# Side chains at the interface of a minibinder and a lysine-acyltransferase

A tryptophan on a strand was the most distinctive residue of this binding site, offering a broad aromatic face near two stretches of loop. It belonged to the target, an RTX toxin-activating lysine-acyltransferase from Comamonadaceae. The binder was a helical miniprotein of 89 residues. Every structure and outcome here was predicted by computer, not measured.

Target sequence: MAPEELAALAELAKKQAHKVLAKVPLLGPVAWLMMQQATSRHTLLSELEWRVMPALVLDQAKLYLKDEAPVAFVSWARLSDAVVQRYKTAPHQLTAADWVSGDQIWLIDVFTPFGGAQDVLKDLREKVFAGQVVHQLVPTAPALAKVLTWPAVFPTAST

Starting binder sequence: DEEFFRAVREARSPEEAREVMRRFIYRGEREDGLEGQQRVLRATARVAKESPDPDHRKAAGNFLFANAAVNEEAFEEVAGDDPEAVFRN

This is the structural model for those sequences.
Amino acid sequence: MAPEELAALAELAKKQAHKVLAKVPLLGPVAWLMMQQATSRHTLLSELEWRVMPALVLDQAKLYLKDEAPVAFVSWARLSDAVVQRYKTAPHQLTAADWVSGDQIWLIDVFTPFGGAQDVLKDLREKVFAGQVVHQLVPTAPALAKVLTWPAVFPTAST
Amino acid sequence: DEEFFRAVREARSPEEAREVMRRFIYRGEREDGLEGQQRVLRATARVAKESPDPDHRKAAGNFLFANAAVNEEAFEEVAGDDPEAVFRN
Repeated sequence: MAPEELAALAELAKKQAHKVLAKVPLLGPVAWLMMQQATSRHTLLSELEWRVMPALVLDQAKLYLKDEAPVAFVSWARLSDAVVQRYKTAPHQLTAADWVSGDQIWLIDVFTPFGGAQDVLKDLREKVFAGQVVHQLVPTAPALAKVLTWPAVFPTAST
Repeated sequence: DEEFFRAVREARSPEEAREVMRRFIYRGEREDGLEGQQRVLRATARVAKESPDPDHRKAAGNFLFANAAVNEEAFEEVAGDDPEAVFRN
């Protein structure tokens, strides 16, 4: 490998590490919310690498605060059809590249241990996913899952 | 389940009702694991469908949505084919 190529790879790796480190402080609030919800409180620490960190690094997540305390966290991926078919199959996991594989909006994590899920979903569907259908996978058994679908919401035009 | 329903009835806000549901699902898990959690969610579905208090129905719907992976049948009883239905009332 030429010296110029090695220097470019080193700089890319440094830039990537800074992106990750900038998001590390968000793990505390997210983990706190996961601890408060039955579906997530037994998550292995190793799962955070594929389940949470990609969303944070890509800015495909939103942390909701009330009086400076975390109350909700939502993450989403933009999936291709091929990735969707794989994701619907156990173990229902995504690689880092999968998160930006296509144009279908899939909610990955929705942590609302204190309520407010309806308001959070309304906020995202109106402001982040306006005009787009949103999907969510609900794993129901080791090899089974249900797909939830929310229709597109169009923001009201000011008149 | 009678203790659960009584505790929910005494809740004065949707936040209090949700805290009751959290307390009982953790106790159910401690006592009976997954089965205990699923039992609490079945009882929560009854609150969502039958409680006369709209604050309790709202808390129950949100709780079912948040825990759908634990008991999808309970969630589906309230939501049917429309996930928005779990949030109505």

Each design introduced one or two substitutions into the parent sequence, meaning the best binder so far, and was compared with it.

## The target's W150 patch and T112–G116 loop

Once P83Q was in the sequence, predicted affinity was lower. P83, in binder helix 6, had rested against target W150. Proline rings often stack well on aromatic faces, and a flexible, polar glutamine was probably a poor replacement, although the variant could not be placed reliably enough to show this.

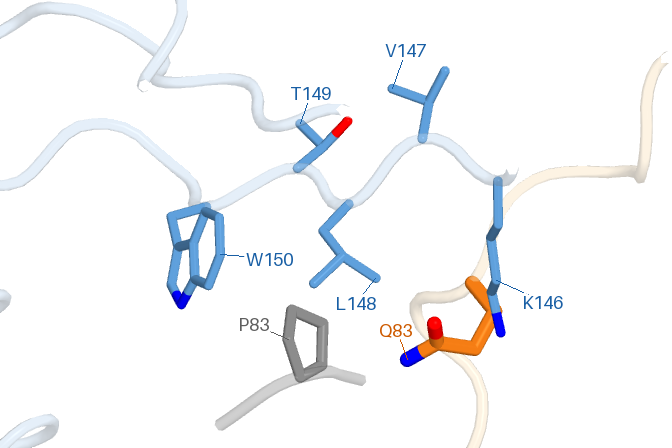
P83Q laid onto the parent's pose near target L148 and W150, with the old side chain gray, the new one orange and target residues blue. Each close-up shows one of several predicted models, with close polar atoms joined by dashes; the text goes by what most predictions agree on, which may be fewer bonds.

Computed binding strength for the R18K variant seemed lower than for the parent sequence. R18, in binder helix 2, had hydrogen-bonded to the backbone of target T112 and P113 and lain along P113, F114 and G115. The lysine's position was uncertain, but keeping the positive charge was apparently not enough.

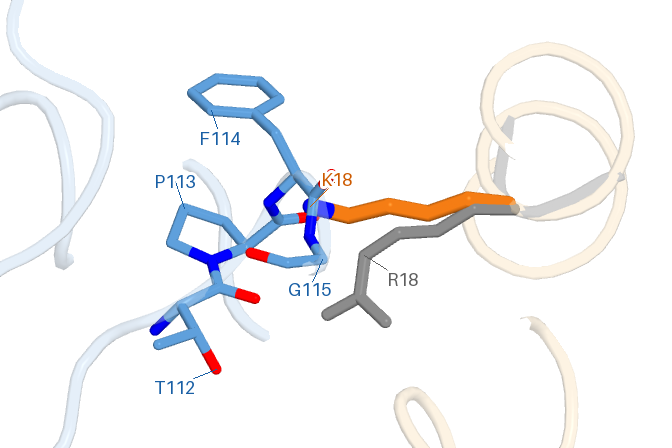
R18K laid onto the parent's pose beside target T112, P113, F114 and G115.

For N62Y, the verdict was a predicted loss. N62, in binder helix 4, had touched target G115 and hydrogen-bonded to the backbone of G116 and A117. No dependable pose emerged for tyrosine, whose ring may have been too bulky so close to the target's main chain.

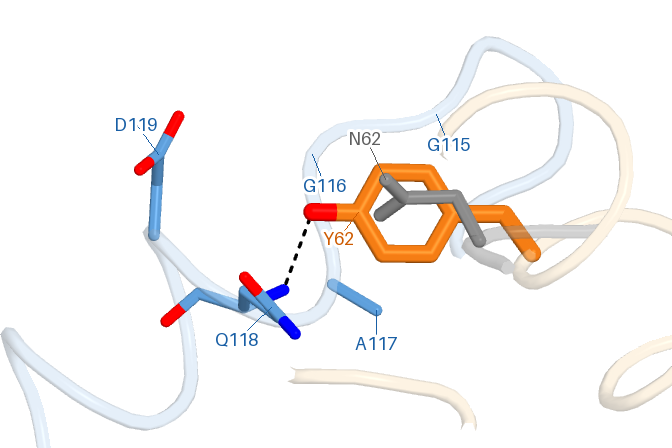
N62Y beside target G115, G116, A117 and Q118.

Under F65V, modeled affinity for the target went down. Binder F65 had nestled among target V110, A117, L121 and W150. Valine is also hydrophobic, but was probably too short to span this patch; its own contacts could not be established. The starting binder remained the parent sequence.

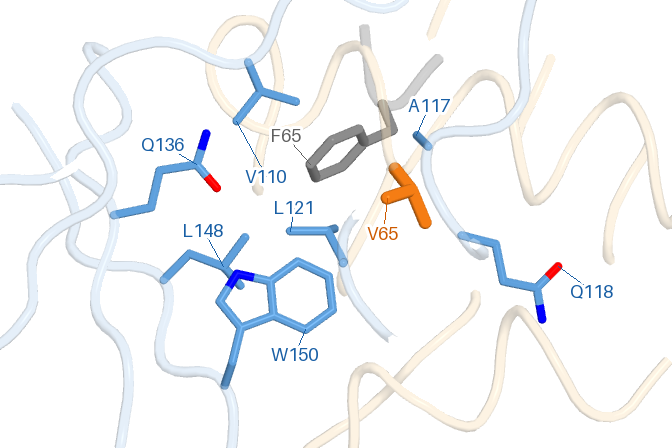
F65V among target V110, A117, L121 and W150.

## The loops and the target arginines R41 and R125

As a result of Y26F, predicted affinity was gained. Binder Y26 had hydrogen-bonded to the backbone of target M35 and Q36 while leaning on R41. Phenylalanine gave up those bonds and lay against target Q36, A38 and R41. Elsewhere, binder N62 exchanged its backbone bond with target G116 for one with Q118. A hydroxyl must shed water to enter an interface, so its bonds may have been worth less here than a well-seated ring. F26 entered the parent sequence.

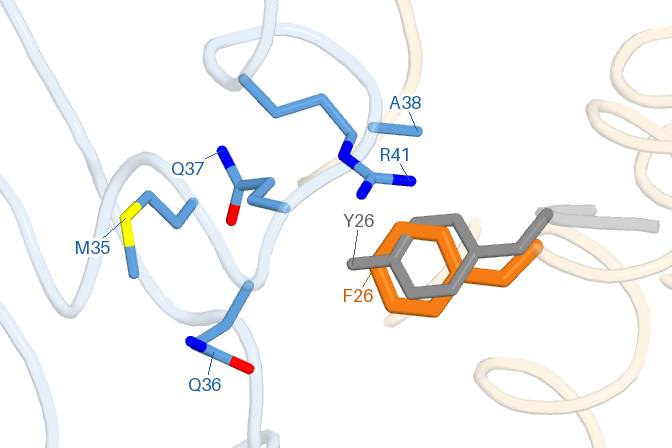
Y26F beside target M35, Q36, A38 and R41.

When R18I+N67L was modeled, the complex was greatly destabilized. Isoleucine could not supply the side-chain hydrogen bonds that binder R18 had made to target T112 and P113, and leucine replaced the amide of binder N67, which had sat against target T39. With two substitutions and no trustworthy pose, this design could not show how the loss was shared.

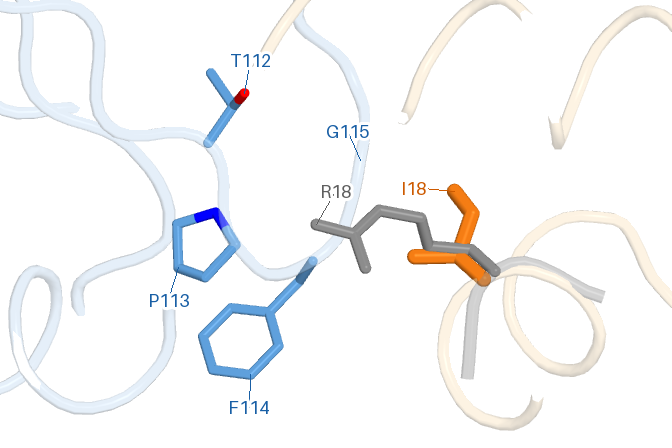
R18I laid onto the parent's pose beside target T112, P113, F114 and G115.

With E84D+F87L in the sequence, expected affinity was far lower. Binder E84 had formed a salt bridge with target R125 and touched W150, while binder F87 had covered target A117, Q118, L121 and W150. Both substitutions preserved general character but shortened the side chain. Lost reach was a plausible cause, though the variant's placement was unresolved and neither change was tested alone.

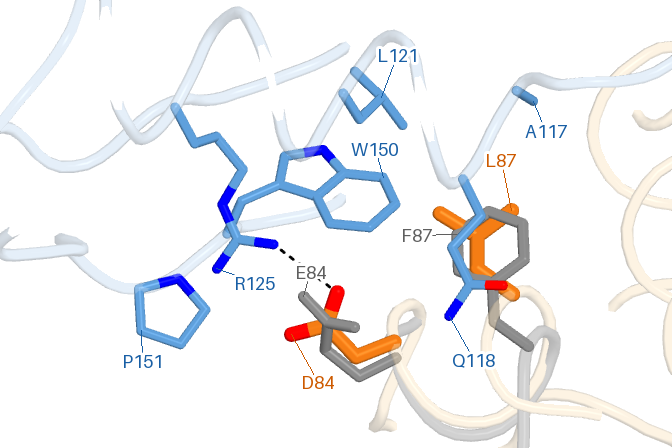
E84D+F87L near target Q118, L121, R125 and W150.

Predicted binding for the R18K+N62H variant appeared far weaker than for the parent sequence. Both original residues had bonded to the target backbone, binder R18 at T112 and P113, and binder N62 at A117 and Q118. Lysine had already been unfavorable by itself, and the larger histidine may have added to the cost, but no reliable structure confirmed that.

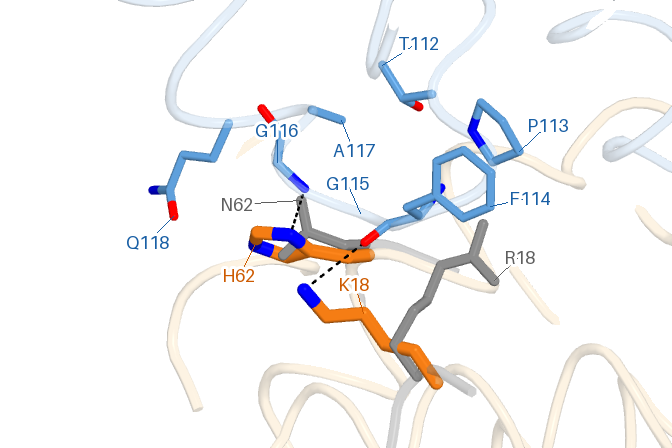
R18K+N62H along the target segment from T112 to Q118.

The computed verdict on E29K was a loss. Binder E29 had made a salt bridge with target R41 and a hydrogen bond with H42. The lysine could not be located with confidence, but reversing the charge presumably turned attraction to R41 into repulsion.

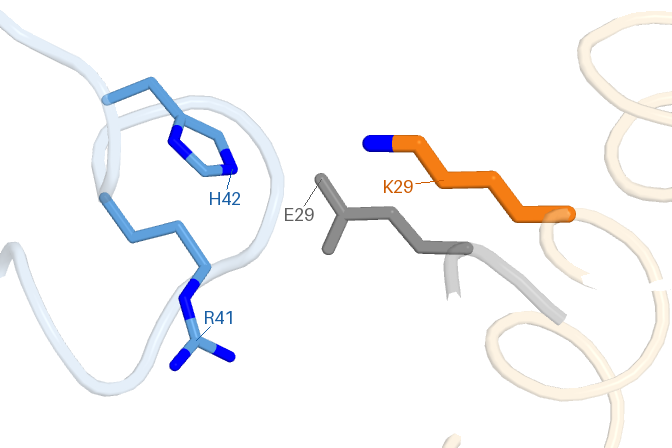
E29K beside target R41 and H42.

Under F26L+N67T, predicted affinity fell sharply. The binder lost the aromatic ring that had met target Q36, A38 and R41, together with the asparagine beside target T39. Both changes faced the same stretch of the target, and either could have spoiled the fit; the new contacts were uncertain. The parent sequence still carried Y26F alone.

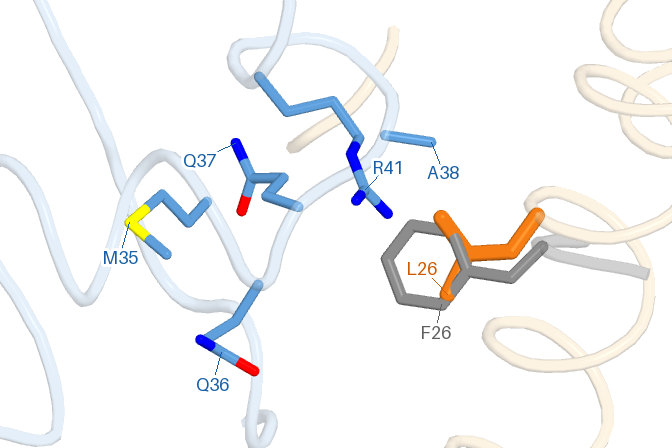
F26L beside target Q36, A38 and R41.

## The target backbone from P113 to Q118, and T39

As a result of R18N, a great deal of predicted affinity was gained. Asparagine kept the hydrogen bond to the backbone of target P113 and the contact with F114, but lost the arginine's bond to T112 and its packing against P113 and G115. Binder N62 also came to touch target A117.

These contacts did not explain so large a gain. Perhaps a short, neutral amide bonded to the loop at less cost in flexibility and lost hydration than either arginine or lysine. N18 joined F26 in the parent sequence.

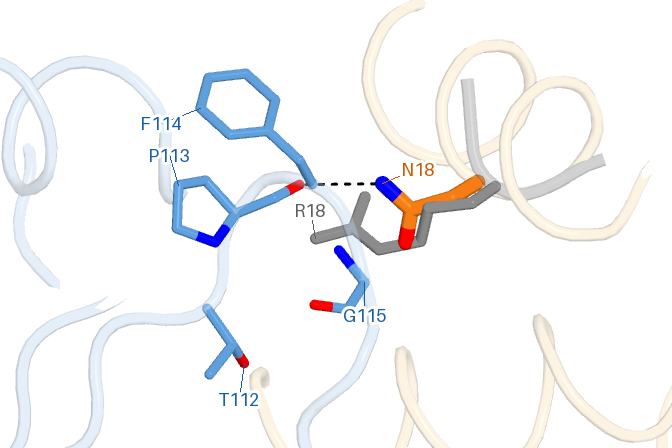
R18N beside target T112, P113, F114 and G115.

When N67L was modeled on its own, the complex was severely destabilized. Binder N67 had simply rested against target T39, and the variant gave no convincing pose, so the contacts left the size of the loss unexplained. Leucine is similar in size to asparagine, which suggested that polarity or the amide's flat shape mattered. This substitution might therefore have accounted for much of the earlier R18I+N67L loss.

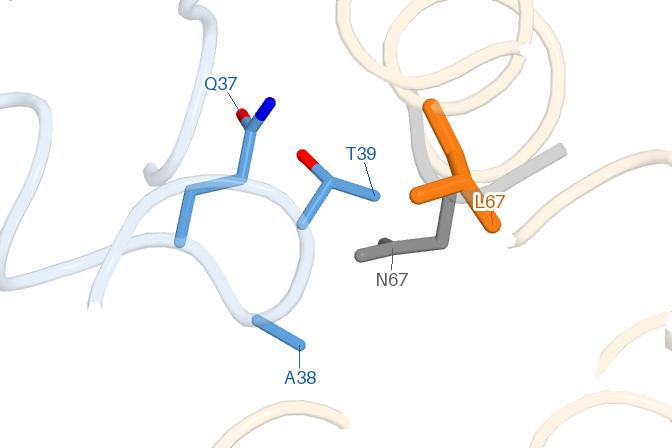
N67L laid onto the parent's pose near target Q37, A38 and T39.

Once N62D+F87L was introduced, computed affinity was far lower. Binder N62 had bonded to the backbone of target A117 and Q118, whereas aspartate bonded to G116 and Q118 and touched G116 as well as A117. Binder L87 kept contact with target Q118 and W150 and bonded to Q118 through its own backbone, but no longer reached L121. Partly burying a charge, uncovering a hydrophobic surface, or both could have been responsible. The design was set aside despite its plausible hydrogen bonds.

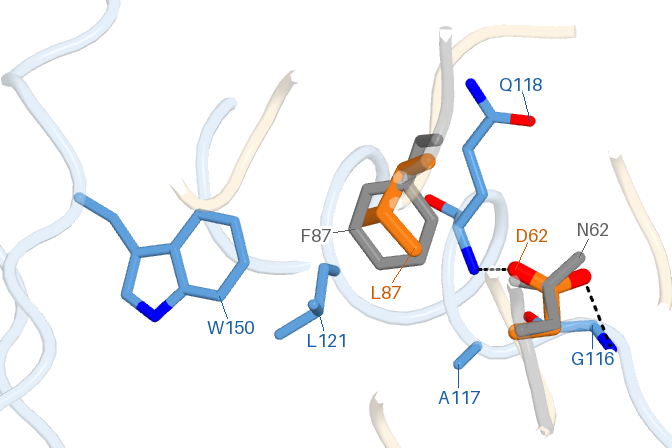
N62D+F87L near target G116, A117, Q118, L121 and W150.

## The target surface from T39 to K146

Under A69S, predicted affinity held roughly steady. Binder A69 had only grazed target T39, V138 and P139, and serine settled against P139. Elsewhere, binder P83 gained contact with target L148, while binder N62 stopped packing against target A117. This peripheral position seemed to accept either small residue, and the parent sequence kept alanine.

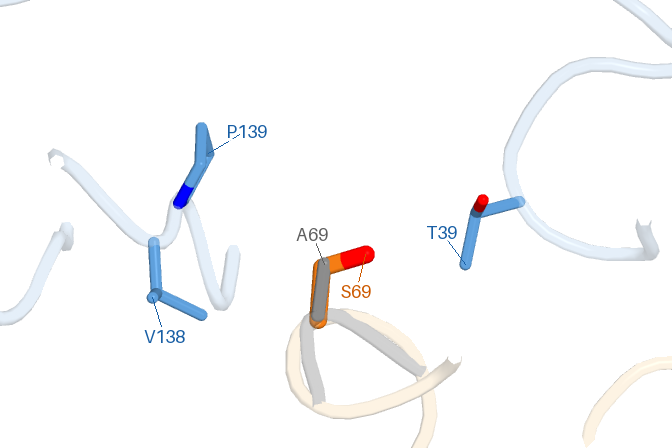
A69S beside target T39, V138 and P139.

For V70L+E72I, the verdict was a predicted gain. Binder V70 had touched target T39, and the longer leucine reached A38 too. In binder helix 5, I72 stayed against target T140 and K146 but gave up the glutamate's salt bridge to K146. Binder P83 picked up target L148, and binder N62 lost its backbone bond to target A117.

Added nonpolar contact may have outweighed the lost salt bridge, especially as binder E76 still paired with target K146. Neither substitution could be credited separately, and both were carried forward.

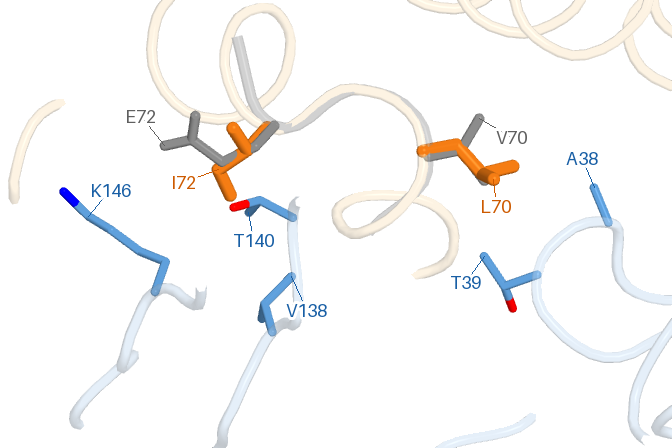
V70L+E72I near target A38, T39, T140 and K146.

## The whole interface

The best design overall carried R18N+Y26F+V70L+E72I. Its predicted binding ranked far above that of the starting binder, and its interface was modeled with confidence.

Final binder sequence: DEEFFRAVREARSPEEANEVMRRFIFRGEREDGLEGQQRVLRATARVAKESPDPDHRKAAGNFLFANAALNIEAFEEVAGDDPEAVFRN

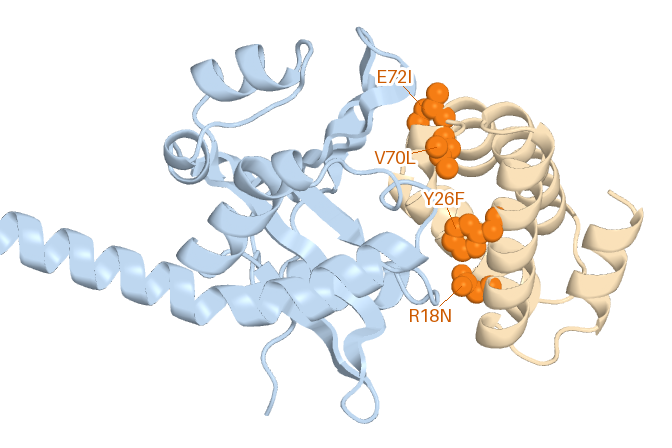
The final complex, with the target pale blue, the binder pale orange and the side chains that differ from the start as orange spheres.

The predictions favored a binder that covered the target's L121 and W150 patch with phenylalanines at 65 and 87, supported by proline at 83. Along the target backbone from P113 to Q118, they favored short, neutral amides, with asparagine at binder positions 18 and 62. The target's Q36–R41 stretch was best matched by phenylalanine at 26 and asparagine at 67. Leucine at 70 and isoleucine at 72 were favored as a pair, and position 69 accepted alanine or serine.

Binder glutamates 29, 76 and 84 met target H42, K146 and R125, respectively. Binder R22 and I25 contacted target Q36 and A38 but, like E76, were never varied.

On the binder, the predictions argued against lysine at 18 or 29, tyrosine at 62, valine at 65, leucine at 67 and glutamine at 83. Smaller side chains at 26, 84 and 87, histidine or aspartate at 62, isoleucine at 18 and threonine at 67 also called for caution, though each appeared only within an unfavorable pair.